# Notebook: a nanobody against a tail fiber assembly protein

One tryptophan stood out at this site: a broad, greasy side chain on a loop of the target, with charged residues not far off. The target was a tail fiber assembly protein from Enterobacteriaceae, possibly only one domain of it. The binder was a nanobody, a single antibody domain that reaches its target mainly through three loops, CDR1 to CDR3. Structures and binding verdicts alike were computed, and none was measured.

Target sequence: MINFKKFTSYTPDEDKSELVEAGVVFLRDENGNDWYECQKFFHENTIKIVYDSDNIVVSISNDVSTLWPVGASVAEIEILPEGVDINGNWMFDGKNVVERVRTADELKAMAESRRTG

Starting nanobody: QVQLVESGGGLVQAGGSLRLSCAASGFPVFAGIIYWYRQAPGKEREWVAAINAIFDDIRYADSVKGRFTISRDNAKNTVYLQMNSLKPEDTAVYYCNVRLYRSFSGPEDYWGQGTQVTVSA

Folding the sequences together gives this model.
């Protein structure tokens, strides 16, 4: 399963200096994999997700080159659940996209918001 | 500021060839990912080919593999699509698109106006 974690910006080696001078922003994951280079490992007919440090899914595309995972992670999955969105209701559990698990305190806050809202 | 101008379209018989050009200004063609798309009447736009100079990768849609070749000329700041063995199914308006990665807020897309390719039986 393709899962590149924790991309941050970086300054590449001198062999890419013309790209840096042209303004290209470089990202690499926690293992040093460059974002533009690692895009070749994703398959064309799959779903790509961006998930944040809390494992919340924040972006979904079938075209990996549209994604921008600054401060985030990118994984490839084959199947999206019906009704999935990028509004904070869905998370990545390391294998699948699943509905977000909420704490009792979060559920209480949501119930209070609906009554007062 | 960023501009893409396609040219080279026309009318050609099945089995023929055309070469499309995408002349770029406002960015160097080696600093982005440049795509060719096409859109036939009544159909959704579909991806055809891509050239990524950032890590030297070229990709093609299955429908054009072996018939179309994408290339670039950095000195002319131009990307080409050589289309051989053309079929009536290749009839479409062809667009070039660039995706630039110059902002921490994400990719930026720019599109040309398109060039018509018509392949007659």
């Amino acid at each position: 399963m393709i899962n590149f974690k924790k991309f941050t910006s970086y300054t590449p080696d001198e062999d890419k200096s013309e790209l840096v001078e042209a303004g290209v922003v470089f990202l690499r994951d926690e293992n040093g994999n460059d974002w533009y280079e690692c895009q070749k490992f994703f398959h064309e007919n799959t779903i790509k997700i961006v998930y944040d440090s809390d494992n919340i899914v924040v972006s979904i595309s079938n075209d990996v080159s549209t994604l921008w995972p600054v401060g985030a992670s990118v994984a490839e999955i084959e199947i999206l659940p019906e009704g999935v969105d990028i509004n904070g209701n869905w998370m990545f559990d390391g294998k699948n996209v699943v509905e977000r698990v909420r704490t009792a305190d979060e559920l209480k806050a949501m119930a209070e918001s609906r009554r007062t809202g | 500021q960023v501009q893409l101008v396609e040219s080279g379209g026309g009318l050609v018989q099945a089995g023929g060839s055309l070469r499309l050009s995408c002349a770029a200004s406002g960015f160097p063609v080696f600093a982005g990912i440049i795509y060719w798309y096409r859109q036939a009447p009544g159909k959704e736009r579909e991806w055809v080919a891509a050239i990524n100079a950032i890590f030297d990768d070229i990709r093609y849609a299955d429908s054009v593999k072996g018939r179309f070749t994408i290339s670039r000329d950095n000195a002319k700041n131009t990307v080409y699509l050589q289309m051989n063995s053309l079929k009536p199914e290749d009839t479409a308006v062809y667009y070039c698109n660039v995706r630039l990665y110059r902002s921490f807020s994400g990719p930026e897309d720019y599109w040309g106006q398109g060039t018509q390719v018509t392949v007659s039986a």

Residues were numbered sequentially along each chain. The tryptophan was the target's W68. At the start, the binder's Y101, F104 and P107, all in CDR3, contacted it, while R99 paired with the target's D63. CDR1 and CDR2 covered a patch that included the target's L19, Y36 and E37.

## 1. I33L/P107K

This mutant changed I33 in CDR1 and P107 in CDR3. With I33L/P107K in place, the binder was predicted to fall far behind the best design so far, which here was the start. I33 had only grazed the target's S65, and L33 packed against Y36 instead. P107 had lain against T66 and W68, but K107 kept only T66. Binder R59 also lost its hydrogen bond to the backbone of K40. Charged lysine probably suited the tryptophan less well than proline, though the pair was tested together. The start was retained.

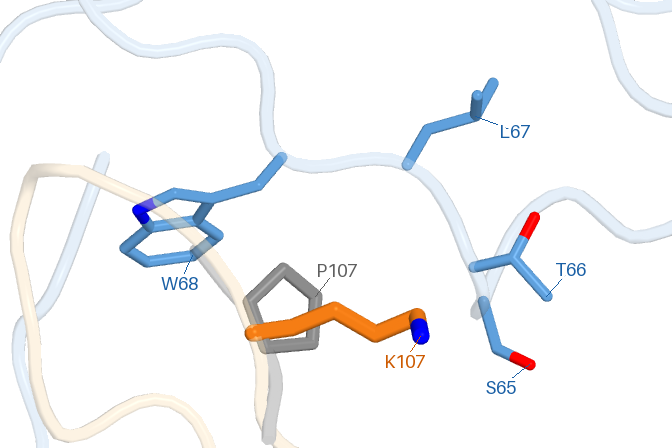
Close-up of P107K with target residues S65, T66, L67 and W68; the old side chain is gray, the new one orange and the target blue. Here and below, any dashes link polar atoms that lie close in one sampled model; the text counts only contacts that most of the models share.

## 2. R99K

This mutant changed R99 in CDR3. The complex between the target and the R99K variant was predicted to bind less tightly than the best design so far. R99 had formed a salt bridge with the target's D63, a hydrogen bond to S65 and packing on S65 and T66. K99 kept only the packing on S65. Lysine is also positive, so charge alone was apparently not enough. The start stayed in place.

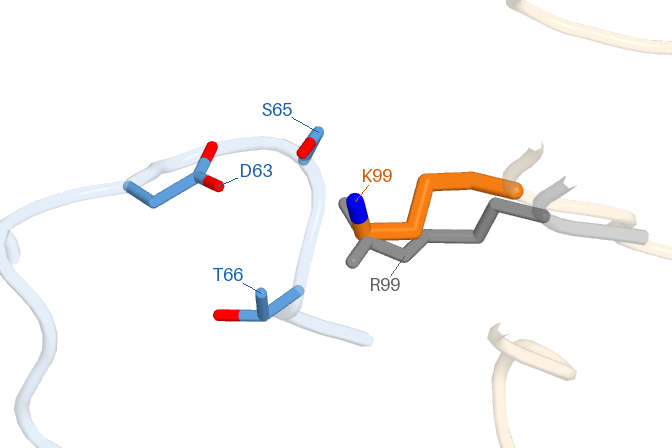
Close-up of R99K with target residues D63, S65 and T66.

## 3. I33Q/F104I

One mutation fell in CDR1, the other in CDR3. Model output for I33Q/F104I: improved binding to the target. Q33 gained a hydrogen bond to the target's Q39, where I33 had only brushed S65. F104 had packed on S9 and V25; I104 packed on V70 instead, and its backbone kept the hydrogen bond to W68. A polar side chain at 33 could plausibly use a polar neighbor, but the credit was shared. This mutant became the best design so far.

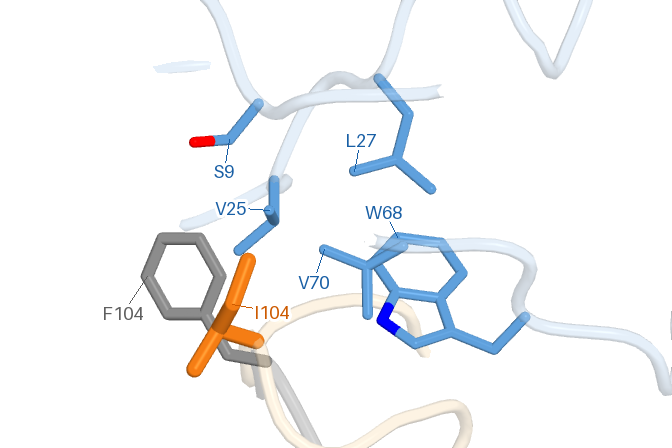
Close-up of F104I with target residues S9, V25, L27, W68 and V70.

## 4. F55I/P107Q

These mutations sat in CDR2 and CDR3. With F55I/P107Q in place, the binder was predicted to underperform the best design so far. F55 had packed on the target's K16, D34, Y36 and E37. I55 kept Y36 and E37 and added K40, but gave up K16 and D34. Q107 made only slight contact with T66 and W68, where P107 had packed on both. The new hydrogen bond from Q33 to Q39 was lost as well. Losing an aromatic ring at 55 may have hurt, though the data could not separate it from P107Q. The mutant was dropped.

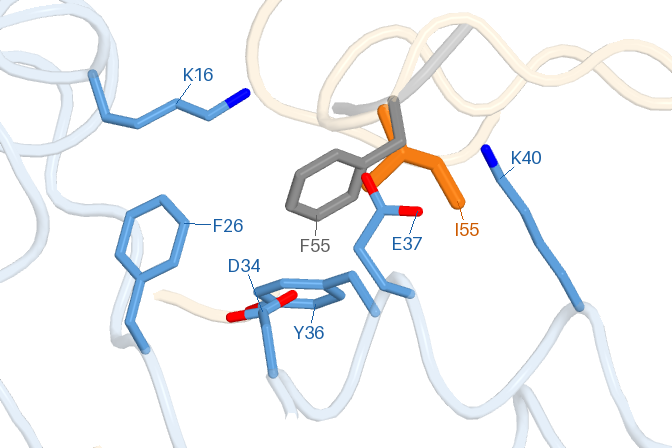
Close-up of F55I with target residues K16, F26, D34, Y36, E37 and K40.

## 5. Y101E/S105T

Both mutations were in CDR3. The complex between the target and the Y101E/S105T variant was predicted to bind far less tightly than the best design so far. Y101 had packed on the target's Y36 and W68, its side chain had bonded to the backbone of S65, and its backbone had paired with that of V25. S105 had merely touched W68. The model could not place either new residue reliably, so no replacement contacts could be read. A negative charge probably fitted poorly between two aromatics. The earlier design was kept.

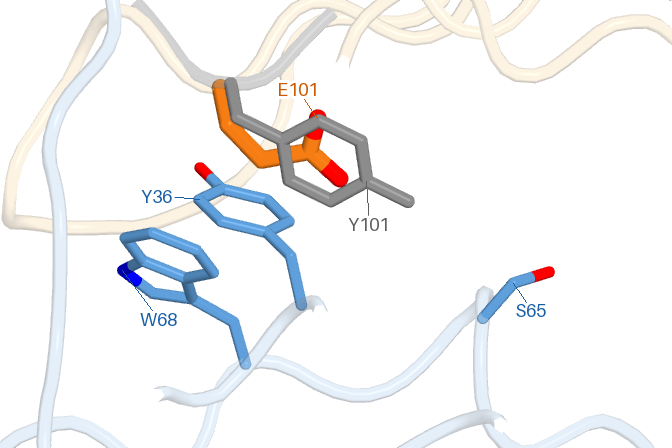
Close-up of Y101E with target residues Y36, S65 and W68.

## 6. S103G/P107L

Both mutations were again in CDR3. Model output for S103G/P107L: strongly impaired binding to the target. S103 had made only light contact with V25 and W68, and G103 touched G23 and V25 just as lightly. L107 kept P107's packing on T66 but not on W68, and I104 lost V70. Leucine is greasy too, so losing W68 may have mattered more than polarity, but S103G clouded the test. Nothing was carried forward.

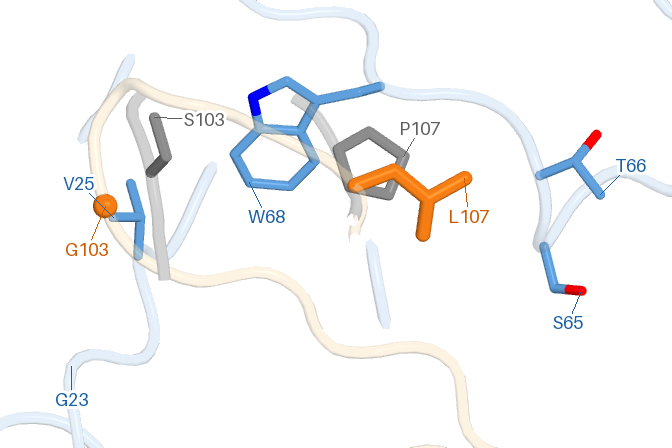
Close-up of P107L and S103G with target residues G23, V25, S65, T66 and W68.

## 7. F30I/Y101F

The first mutation was in CDR1, the second in CDR3. With F30I/Y101F in place, the binder was predicted to do worse than the best design so far. I30 packed on the target's E18 and L19, as F30 had. F101 kept the backbone pairing with V25 and the packing on Y36 and W68, but lost the bond to the backbone of S65. Phenylalanine lacks tyrosine's hydroxyl, which may explain part of the drop. Q33 also lost its bond to Q39. The best design did not change.

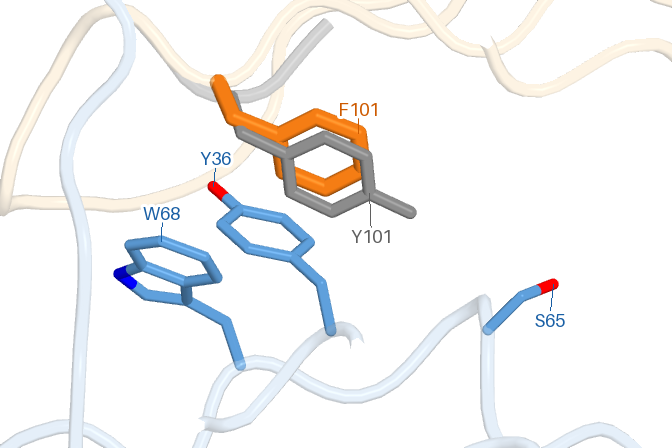
Close-up of Y101F with target residues Y36, S65 and W68.

## 8. A31K/R102S

These mutations were in CDR1 and CDR3. The complex between the target and the A31K/R102S variant was predicted to bind much less tightly than the best design so far. A31 had lightly touched the target's L19, A22 and V24, and R102 had packed on G23. Neither new residue could be placed with confidence. A long, charged lysine was probably awkward beside those small and greasy residues, but R102S may have contributed equally. The mutant was set aside.

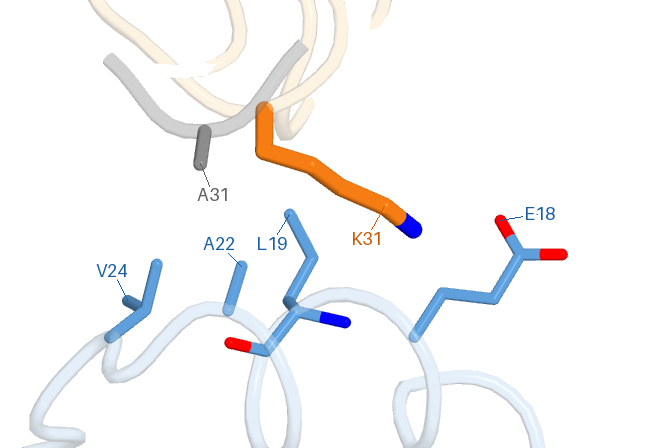
Close-up of A31K, laid onto the earlier design's pose, with target residues E18, L19, A22 and V24.

## 9. A31H/R99K

CDR1 and CDR3 each took one mutation. Model output for A31H/R99K: severely impaired binding to the target. H31 packed on the target's L19, but neighboring F30 lost both E18 and L19. K99 still packed on S65 and T66, without R99's salt bridge to D63 or hydrogen bond to S65. Binder Y37 did gain a hydrogen bond to D63, and N52 one to the backbone of Y36. Those gains apparently did not make up for the losses. The best design stood.

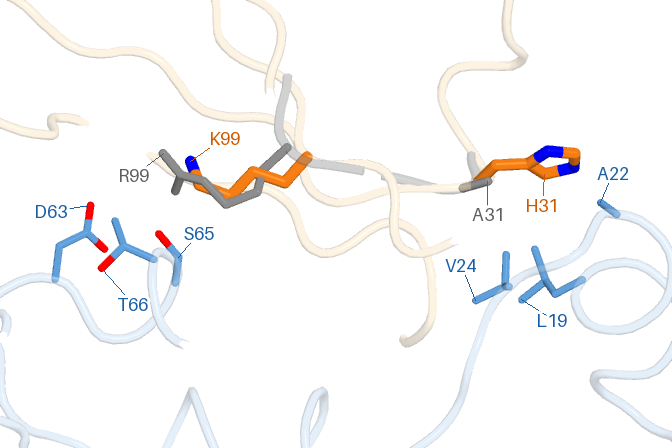
Close-up of R99K and A31H with target residues L19, A22, V24, D63, S65 and T66.

## 10. S103V/S105V

Two CDR3 serines became valines. With S103V/S105V in place, the binder was predicted to trail the best design so far. Position 103 still made slight contact with the target's V25 and W68, and position 105 with W68. The contacts therefore did not explain the result. The serines remained.

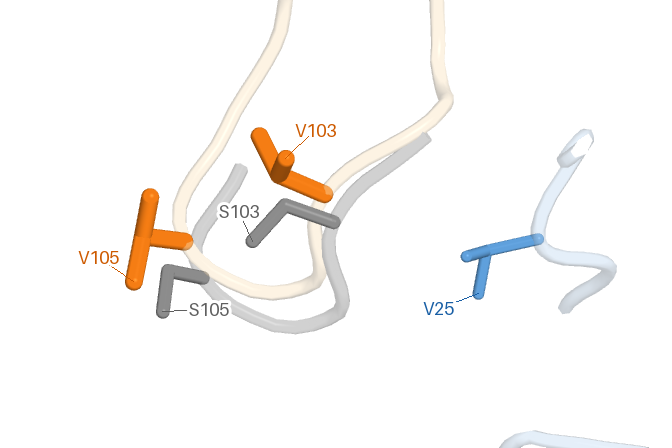
Close-up of S103V and S105V with target residue V25.

## 11. N52Y/R99I

The mutations were in CDR2 and CDR3. The complex between the target and the N52Y/R99I variant was predicted to bind less tightly than the best design so far. N52 had only skimmed the target's Y36, and Y52 found no steady contact. I99 lost R99's salt bridge to D63 and its hydrogen bond to S65, leaving weak contact with S65 and T66. Isoleucine has no charge to offer D63, a likely part of the cost. The mutant was not adopted.

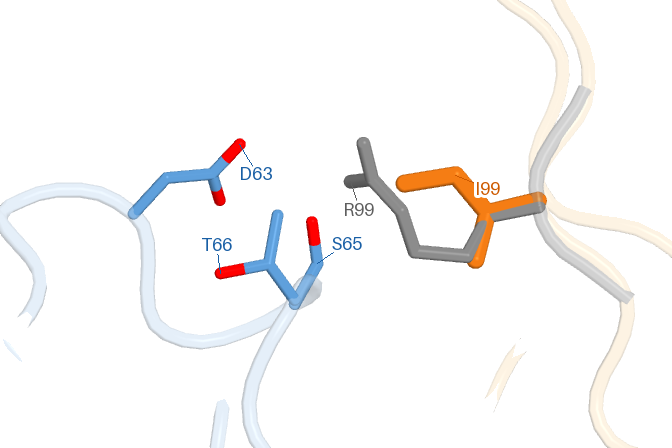
Close-up of R99I with target residues D63, S65 and T66.

## 12. F55Y

This mutant changed F55 in CDR2. Model output for F55Y: essentially unaltered binding to the target. Y55 kept F55's packing on the target's Y36 and E37 but lost K16 and D34, and framework residue W47 lost E44. Keeping the aromatic ring may have limited the damage. F55 stayed in the best design.

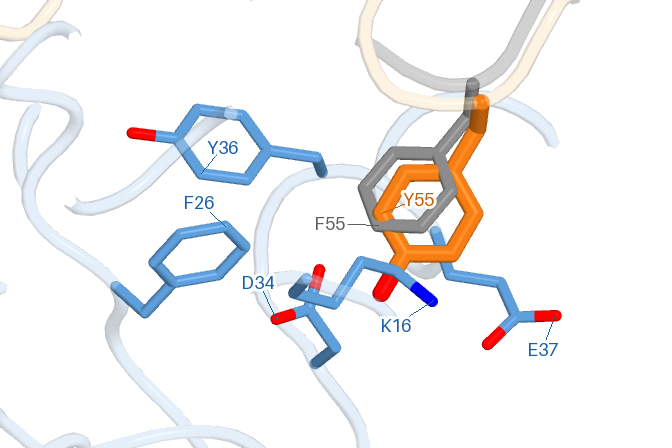
Close-up of F55Y with target residues K16, F26, D34, Y36 and E37.

## 13. Q33Y/D57M

The mutations were in CDR1 and CDR2. With Q33Y/D57M in place, the binder was predicted to outperform the best design so far. Y33 kept the hydrogen bond to the target's Q39 and added packing on Y36, Q39 and S65. M57 packed on K40, which D57 had barely met. Tyrosine's larger surface probably helped, though D57M shared the credit. Both mutations were carried forward.

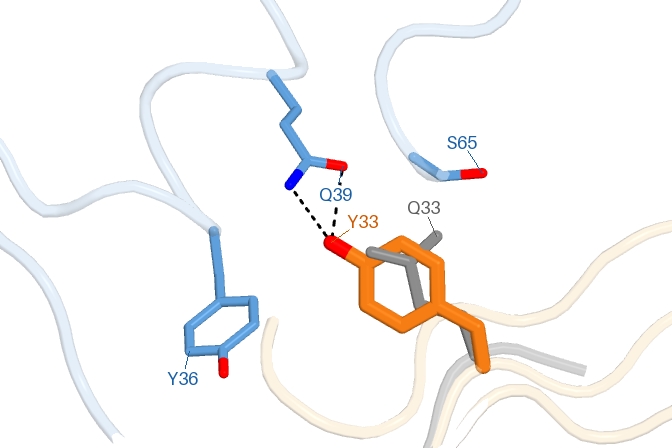
Close-up of Q33Y with target residues Y36, Q39 and S65.

## 14. F30H/I104N

CDR1 and CDR3 were changed together. The complex between the target and the F30H/I104N variant was predicted to bind about as tightly as the best design so far. H30 kept F30's packing on the target's L19 but not on E18. N104 lost I104's packing on V70, while its backbone still bonded to W68. That surviving bond did not depend on the side chain, which may be why the change was tolerated. The best design was unchanged.

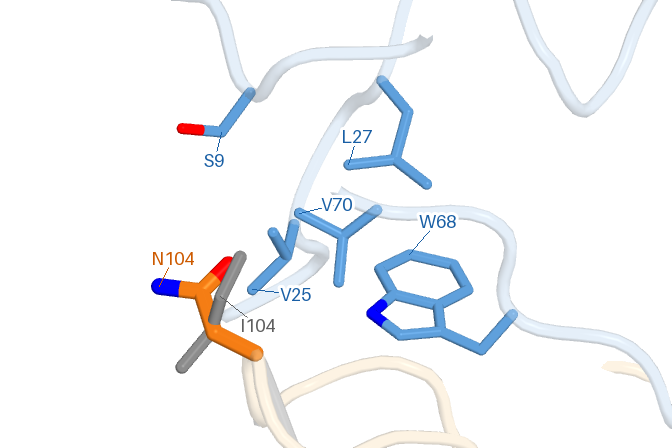
Close-up of I104N with target residues S9, V25, L27, W68 and V70.

## 15. F55Y

The CDR2 mutation from mutant 12 was repeated, now alongside Y33 and M57. Model output for F55Y: improved binding to the target. This time Y55 kept all of F55's packing, on the target's K16, D34, Y36 and E37, and N52 gained a hydrogen bond to the backbone of Y36. The added hydroxyl probably suited this partly polar patch once the packing held. Y55 joined the best design so far.

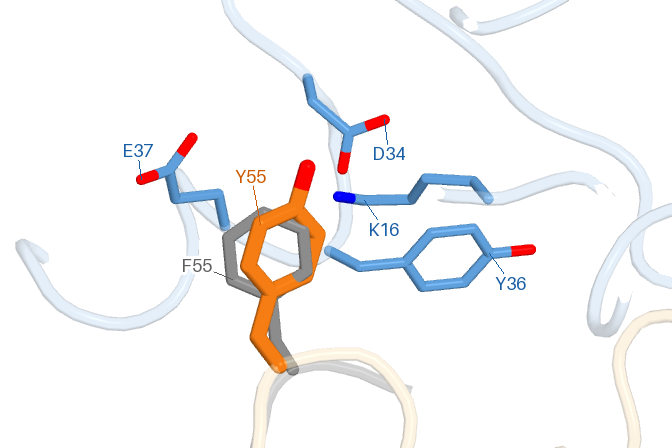
Close-up of F55Y with target residues K16, D34, Y36 and E37.

## 16. R99Y

R99 in CDR3 was changed alone. With R99Y in place, the binder was predicted to underperform the best design so far. Y99 kept the packing on the target's T66 but lost the salt bridge with D63 and the hydrogen bond to S65. Elsewhere, N52 lost its bond to the backbone of Y36. An uncharged ring probably could not replace arginine's pairing with D63. R99 was kept.

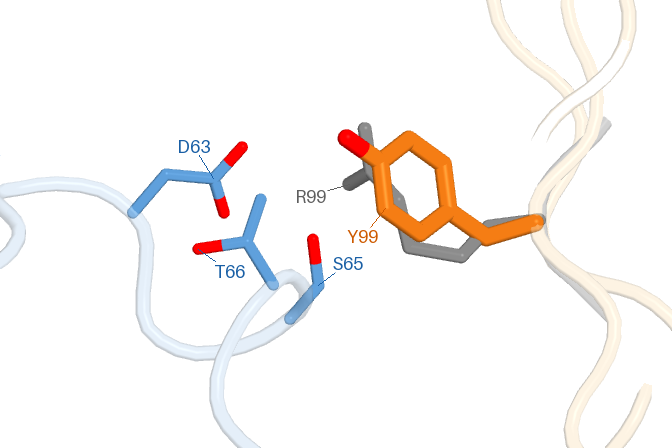
Close-up of R99Y with target residues D63, S65 and T66.

## 17. Y33H/Y101W

These mutations were in CDR1 and CDR3. The complex between the target and the Y33H/Y101W variant was predicted to bind far less tightly than the best design so far. H33 kept only S65 of Y33's contacts, losing Y36 and Q39. W101 packed on T66 as well as Y36 and W68, but lost the bond to the backbone of S65. R99's salt bridge with D63 disappeared too. Tryptophan's extra bulk may have disturbed its surroundings, though Y33H could have done as much. Both tyrosines stayed.

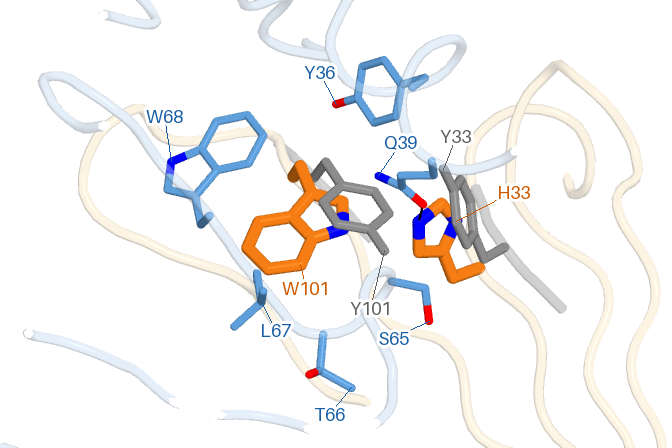
Close-up of Y101W and Y33H with target residues Y36, Q39, S65, T66, L67 and W68.

## 18. R102H/S105Y

Both mutations were in CDR3. Model output for R102H/S105Y: impaired binding to the target. H102 still packed on the target's G23, as R102 had, and Y105 touched W68 as lightly as S105. The listed contacts gave no reason for the drop. The design from mutant 15 therefore finished as the best overall, predicted to bind far better than the start. It carried I33Y, F55Y, D57M and F104I.

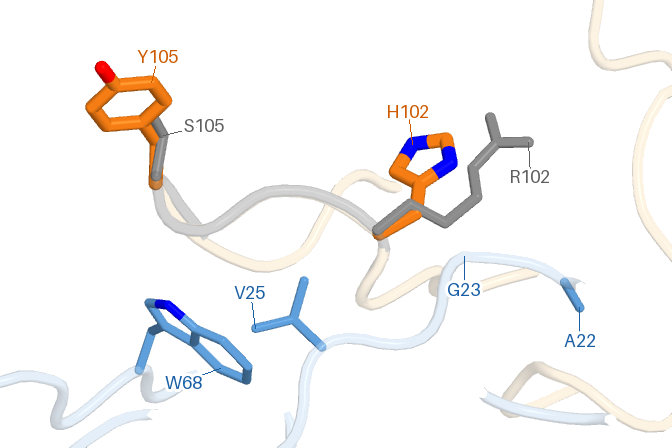
Close-up of R102H and S105Y with target residues A22, G23, V25 and W68.

Final nanobody: QVQLVESGGGLVQAGGSLRLSCAASGFPVFAGYIYWYRQAPGKEREWVAAINAIYDMIRYADSVKGRFTISRDNAKNTVYLQMNSLKPEDTAVYYCNVRLYRSISGPEDYWGQGTQVTVSA

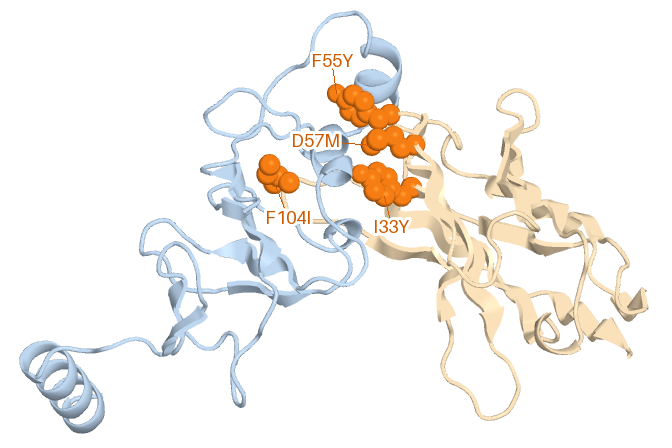
The whole final complex, with the target pale blue, the binder pale orange and the side chains that differ from the start as orange spheres.

## What this target wants from a binder

The predictions favor arginine at 99 most clearly. Lysine and tyrosine each lost ground there when tested alone, and both gave up the salt bridge with D63. Next comes tyrosine at 101, which fills the space by Y36 and W68 and also bonds to the backbone of S65. Glutamate, phenylalanine and tryptophan all appeared in weaker mutants, though never alone.

Position 33 favors a side chain that can both pack and hydrogen-bond near Q39, with tyrosine the best seen. Position 55 favors an aromatic, and tyrosine helped only once Y33 and M57 were present, so a neutral mutation can merit a second try in a new background. Methionine at 57 and isoleucine at 104 came with successful partners, so their own worth is unproven.

Proline at 107 looks worth keeping against W68, since lysine, glutamine and leucine all featured in losing pairs. The predictions also advise against lysine or histidine at 31, and against casual changes at 102, 103 and 105, although every one of those tests was a double mutant. Above all, they favor guarding the contacts with D63, S65 and W68 before seeking new ones.